The target was an ASPIC/UnbV domain-containing protein.

Target sequence: MNGPAYLLRNDGGNADHWMEIKTVGRESNRDGIGARVEVRTGAERQIDEVRSGGSYLSQNDLRLHFGLGSHVMVDEVTLRWPSGRVDRLRKVPANRLIIVEEGKGLVRAQP

Starting nanobody, numbered sequentially along its chain: EVQLVESGGGLVQAGGSLGLSCSASGLTSSDYNLGWYRQAPGKQREFVARIAGENIESYADTVKGRFTISRDNAKNTVYLQMNSLKPEDTAVYYCSSDYRGENEYWGQGTLVTVSS

A model of the two together, with the target as the first chain:
């Protein structure tokens, strides 16, 4: 009997691409809490906000995670900081953590 | 030793275009980013654009859609193509290299004047 076992088989592995974004504030708070981040891949856009773990502080992972599906590159990232500053990144390869500093754009990328 | 040398500055009418280049020599690590900053008279120097790692481009919002940064690794040169120029773009433009956002090296600057 292999029905449920088929449903658990991982065919193809990690075919979906991803990006994580860590924000570093300067005029805004140091972690960039409240920054709104938009990720564009082709005609598609995803928007998320840096939050301090909602109602429980034990989840202090402030990195944003975006699923990119089959896209191997993000066409544009727009960061709108709590200070009102806006930073823009273009042509960002998938499958990495990027570190973005307010007023400077992307300062480091880690696969 | 690291040397950054800008060229391409000049006088251009509003709405026009100008290309800047920066010859970089002596950088010993691929972890350095290259970018452009500008300083208008009486103002603080401000970030314009940066190109990092795998040619990831960053821009200040004030130049969105008008300026394009690019790099030729074979020539160790970074470029800033400036289109749709406005009088507010008048400034001395500086090439700079940074390590993780900490700028260590600067060129002498090239003046761009945009007349109305």
């Amino acid at each position: 009997m292999n029905g449920p076992a088929y449903l658990l088989r991982n065919d193809g592995g990690n075919a979906d691409h991803w990006m994580e974004i860590k924000t570093v504030g300067r005029e805004s708070n140091r972690d960039g809490i409240g920054a709104r981040v938009e990720v564009r891949t082709g005609a598609e856009r995803q928007i998320d906000e840096v939050r301090s773990g909602g109602s429980y502080l034990s989840q202090n992972d402030l990195r944003l995670h975006f699923g990119l599906g089959s896209h191997v590159m993000v066409d544009e990232v727009t960061l709108r900081w709590p200070s009102g500053r806006v930073d823009r990144l273009r042509k960002v390869p998938a499958n990495r953590l990027i570190i973005v500093e307010e007023g400077k754009g992307l300062v480091r990328a880690q696969p | 030793e690291v040397q950054l040398v800008e060229s391409g500055g000049g006088l251009v009418q509003a709405g026009g275009s100008l290309g800047l280049s920066c010859s970089a020599s002596g950088l010993t690590s691929s972890d350095y980013n290259l970018g452009w900053y500008r300083q208008a008279p009486g103002k603080q120097r401000e970030f314009v654009a940066r190109i990092a790692g795998e040619n990831i481009e960053s821009y200040a919002d004030t130049v969105k859609g008008r300026f394009t940064i690019s790099r030729d690794n074979a020539k160790n040169t970074v470029y800033l193509q400036m289109n749709s120029l406005k009088p507010e773009d008048t400034a001395v433009y500086y090439c700079s290299s940074d390590y993780r956002g900490e700028n260590e090296y600067w060129g002498q600057g090239t003046l761009v004047t945009v007349s109305s």

All structures and binding outcomes described here were computed predictions, not measurements.

## Design 1: I56→G

Binder I56, in CDR2, packed against target V92, P93 and L106. Replacing it with glycine was predicted to weaken binding greatly, and no reliable pose emerged. Removing the side chain probably left this hydrophobic patch uncovered.

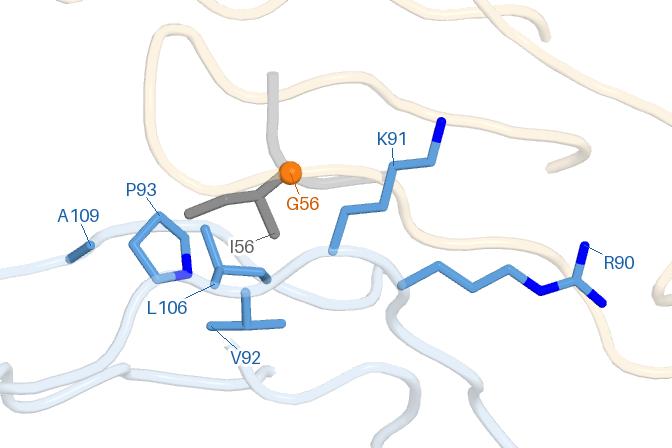
I56→G overlaid on the earlier pose near target V92, P93 and L106, with the old side chain gray, the new residue orange and target residues blue. Dashes in these pictures mark polar contacts in a single prediction; the description keeps to bonds found in a majority of the models.

## Design 2: E57→Y/Y59→E

In CDR2, E57 made a backbone hydrogen bond with target R90 and a salt bridge with K91, while binder Y59 paired with the backbone of target R88 and lay against R90. Predicted affinity fell sharply with the two mutations. The binder could not be placed with confidence, perhaps because a salt bridge and ring packing were lost together.

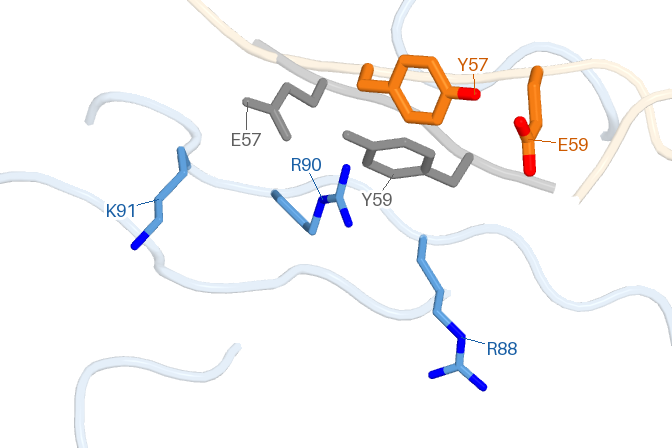
E57→Y/Y59→E beside target R88, R90 and K91.

## Design 3: R50→K/N103→R

R50 in CDR2 rested on target K104 and hydrogen-bonded to its backbone; N103 in CDR3 only grazed that lysine. The predicted effect was strongly positive, making this the best design so far.

K50 kept the hydrogen bond, and R103 had no consistent target contact. Elsewhere, binder F47 gained packing against target G105, and binder E57 and K64 formed salt bridges with target R90 and E76, respectively. The smaller lysine may have let the interface settle, but neither mutation was tested alone.

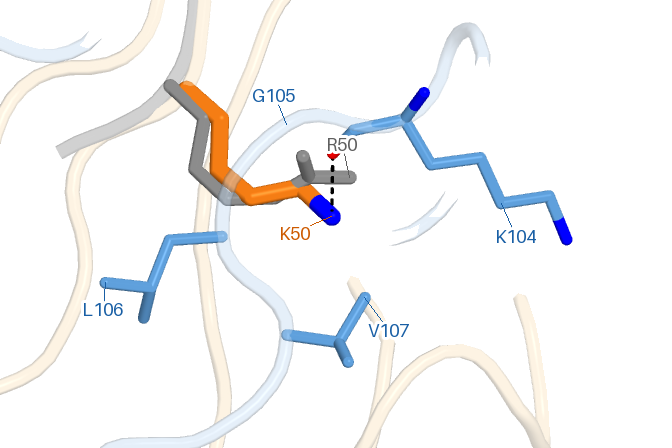
R50→K beside target K104, G105, L106 and V107.

## Design 4: N33→I/K50→L

N33 in CDR1 and K50 in CDR2 hydrogen-bonded to the target backbone at V107 and K104, respectively. Making both hydrophobic was expected to hurt badly. The pose became uncertain, plausibly because neither new side chain could form those bonds.

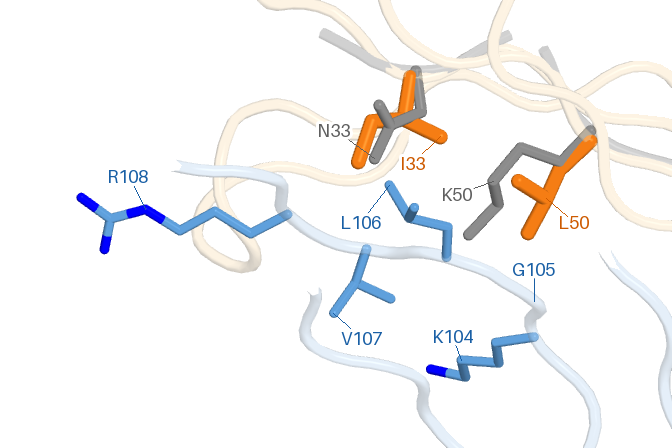
N33→I/K50→L overlaid on the earlier pose, along target K104 to R108.

## Design 5: E54→M

E54 in CDR2 formed a salt bridge with target R96. With methionine there, predicted affinity increased, and the mutation was carried forward. M54 packed against both P93 and R96 of the target, suggesting that nonpolar contact was worth more here than the charge pair.

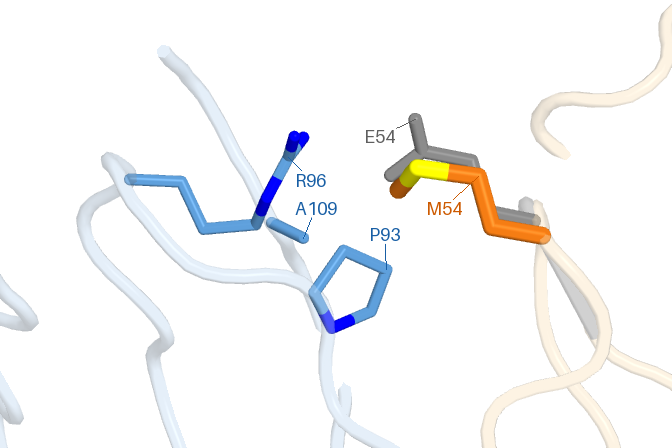
E54→M near target P93 and R96.

## Design 6: I56→T

Threonine replaced the binder isoleucine that covered target V92, P93 and L106. The predicted effect was strongly negative, with no dependable pose. Although branched like isoleucine, threonine is smaller and polar, and probably covered the patch poorly.

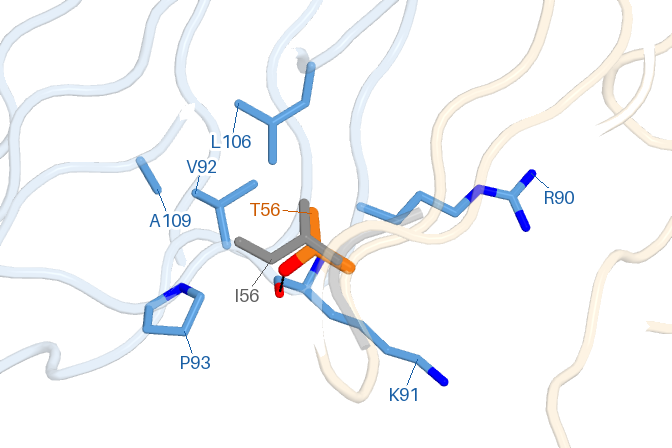
I56→T near target V92, P93 and L106.

## Design 7: K50→S/M54→E

In the best design so far, K50 hydrogen-bonded to the backbone of target K104 and L106, and M54 lay against target P93 and R96. This pair of mutations was predicted to weaken binding severely, leaving the pose unresolved. Design 3 had accommodated E54 and differed only at position 50, so serine was implicated, probably being too short to reach the target backbone.

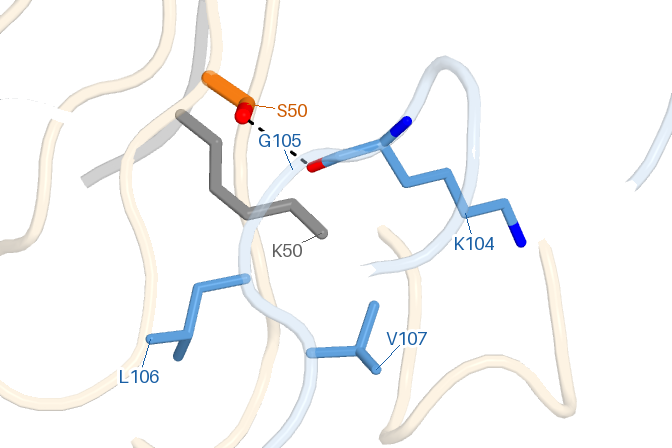
K50→S beside target K104 to V107.

## Design 8: Y59→G

Binder Y59 paired with the backbone of target R88 and leaned on R90. Predicted affinity dropped steeply with glycine, and no convincing complex was modelled. Glycine can still form backbone bonds, so lost packing or added flexibility was the likely cause.

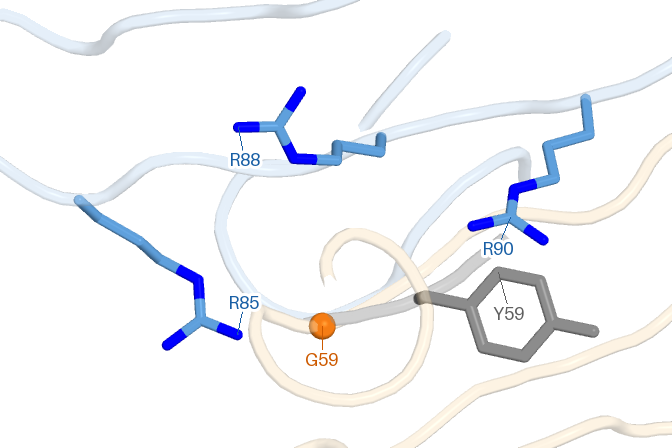
Y59→G overlaid on the earlier pose, near target R88 and R90.

## Design 9: K50→E/R100→D

Binder K50 bonded to the target backbone, while R100 in CDR3 packed against target R108 despite their like charges. Reversing both binder charges was expected to hurt greatly. No reliable pose remained. Acidic residues might seem suited to this basic surface, but glutamate cannot donate lysine's hydrogen bonds, which may explain the loss. The separate effect of D100 was unknown.

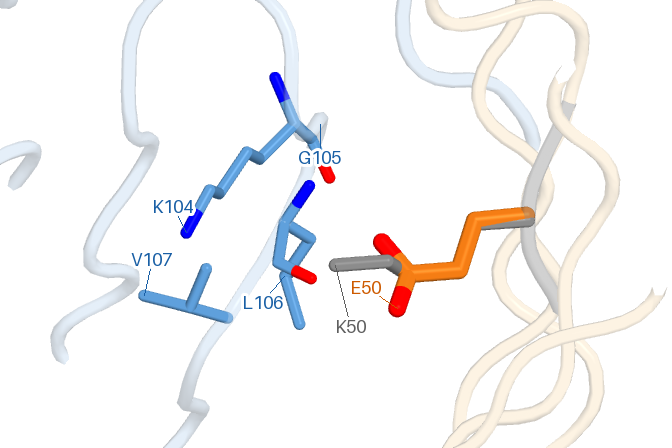
K50→E overlaid on the earlier pose, beside target K104 to V107.

## Design 10: I56→T/G101→S

Binder I56 sat on the target's hydrophobic patch, and G101 in CDR3 brushed target K104 and V107. A large decrease in predicted affinity followed, and the placement was uncertain. I56→T alone had done the same, so little could be learned about the serine.

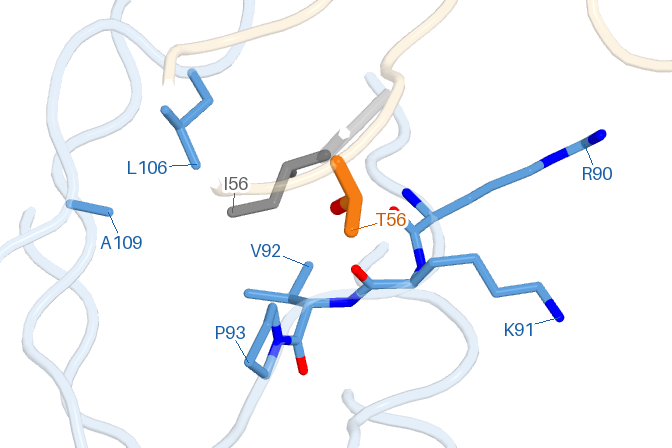
I56→T overlaid on the earlier pose, near target V92, P93 and L106.

## Design 11: G101→L/E104→L

In CDR3, G101 lightly touched target K104 and V107, and binder E104 formed a salt bridge with target K104. The two leucines had a strongly negative predicted effect and gave no trustworthy pose. Losing the salt bridge, crowding the loop at its glycine, or both could have been responsible.

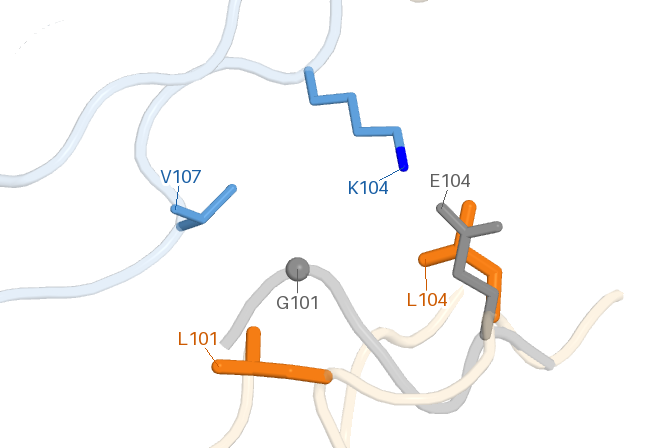
G101→L/E104→L overlaid on the earlier pose, near target K104 and V107.

## Design 12: A52→D

A52 in CDR2 made only marginal contact with target L106. Aspartate left predicted affinity essentially unchanged and was not kept. D52 packed against L106, but a charged group beside a leucine probably offered little net benefit.

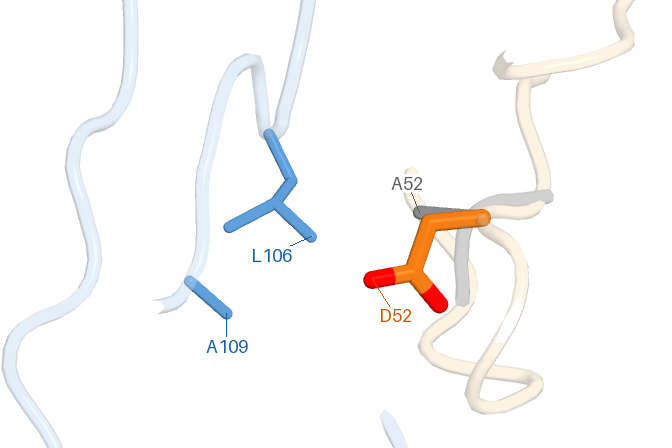
A52→D near target L106 and A109.

## Design 13: N55→G/Y59→F

N55 in CDR2 had no lasting target contact, whereas Y59 engaged target R88 and R90. Together, the mutations were predicted to strengthen binding, and both entered the best design so far.

G55 skimmed target R90 and K91, while F59 preserved the backbone bond to R88 and the packing against R90. These contacts did not clearly explain the gain. The tyrosine hydroxyl appeared dispensable and glycine may have eased the loop's turn, but the contributions could not be separated.

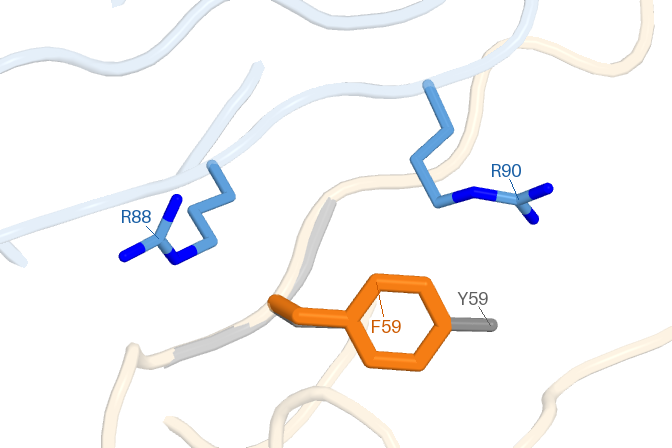
Y59→F beside target R88 and R90.

## Design 14: G55→I/E104→L

Binder G55 lay just within reach of target R90 and K91, and binder E104 paired with target K104. The mutations were expected to hurt substantially, and the binder found no clear pose. As in design 11, removal of the salt bridge was a suspect, though isoleucine might also have strained the CDR2 turn.

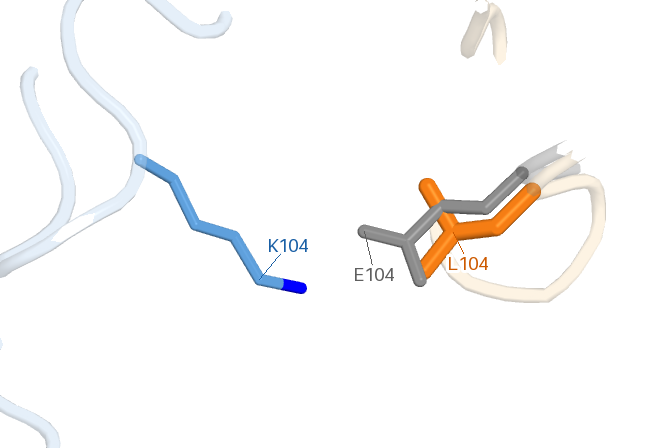
E104→L overlaid on the earlier pose, beside target K104.

## Design 15: G55→N/F59→V

Binder G55 grazed target R90 and K91, and F59 bonded to the backbone of target R88 while covering R90. Predicted affinity decreased markedly.

N55 made the same faint contacts. V59 kept the backbone bond but lost the packing against R90, and binder D61 lost a backbone hydrogen bond with target V86. Since earlier designs had tolerated N55, exchanging the ring for valine probably caused much of the decline.

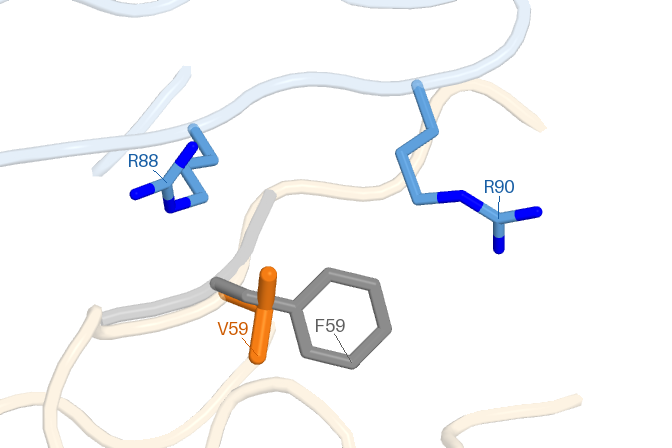
F59→V beside target R88 and R90.

## Design 16: I56→E/R100→W

Binder I56 contacted target V92, P93 and L106, and binder R100 lay against target R108. The pair was predicted to weaken binding greatly, with no credible pose. A charge on the hydrophobic patch was a likely cause, consistent with the other replacements of I56; tryptophan's share was unknown.

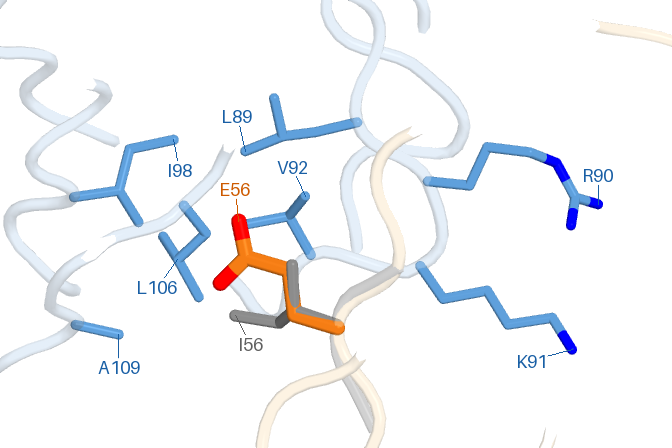
I56→E overlaid on the earlier pose, near target L89, V92, I98 and L106.

## The resulting binder

Design 13 was the best overall. It carried R50→K/E54→M/N55→G/Y59→F/N103→R, with a confidently modelled interface and much higher predicted affinity than the starting nanobody.

Final sequence: EVQLVESGGGLVQAGGSLGLSCSASGLTSSDYNLGWYRQAPGKQREFVAKIAGMGIESFADTVKGRFTISRDNAKNTVYLQMNSLKPEDTAVYYCSSDYRGEREYWGQGTLVTVSS

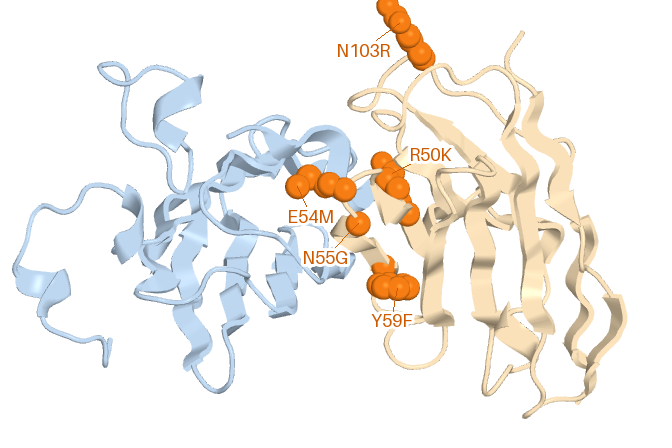
The final complex, with the target pale blue, the binder pale orange and side chains that differ from the start as orange spheres.

The predictions favored an interface carried mainly by CDR2. Its hydrophobic part needed isoleucine at binder position 56, over target V92, P93 and L106, and benefited from methionine at 54, against target P93 and R96. Binder positions 57 and 59 paired with the target backbone, with an aromatic ring preferred at 59 to cover target R90. At binder position 50, the preference was for a long hydrogen-bond donor, lysine in the best designs.

Around this core, the favored designs retained binder N33 and S58 for hydrogen bonds to the target backbone and F47 for packing. They also kept acidic E57, D61 and E104 opposite target K91, R88 and K104, although none of these residues was tested alone. The predictions argued against small or polar residues at binder position 56, losing the ring at 59, and short, nonpolar or acidic residues at 50. More tentatively, they disfavored combining the loss of binder E104 with bulky replacements for the loop glycines at 55 or 101.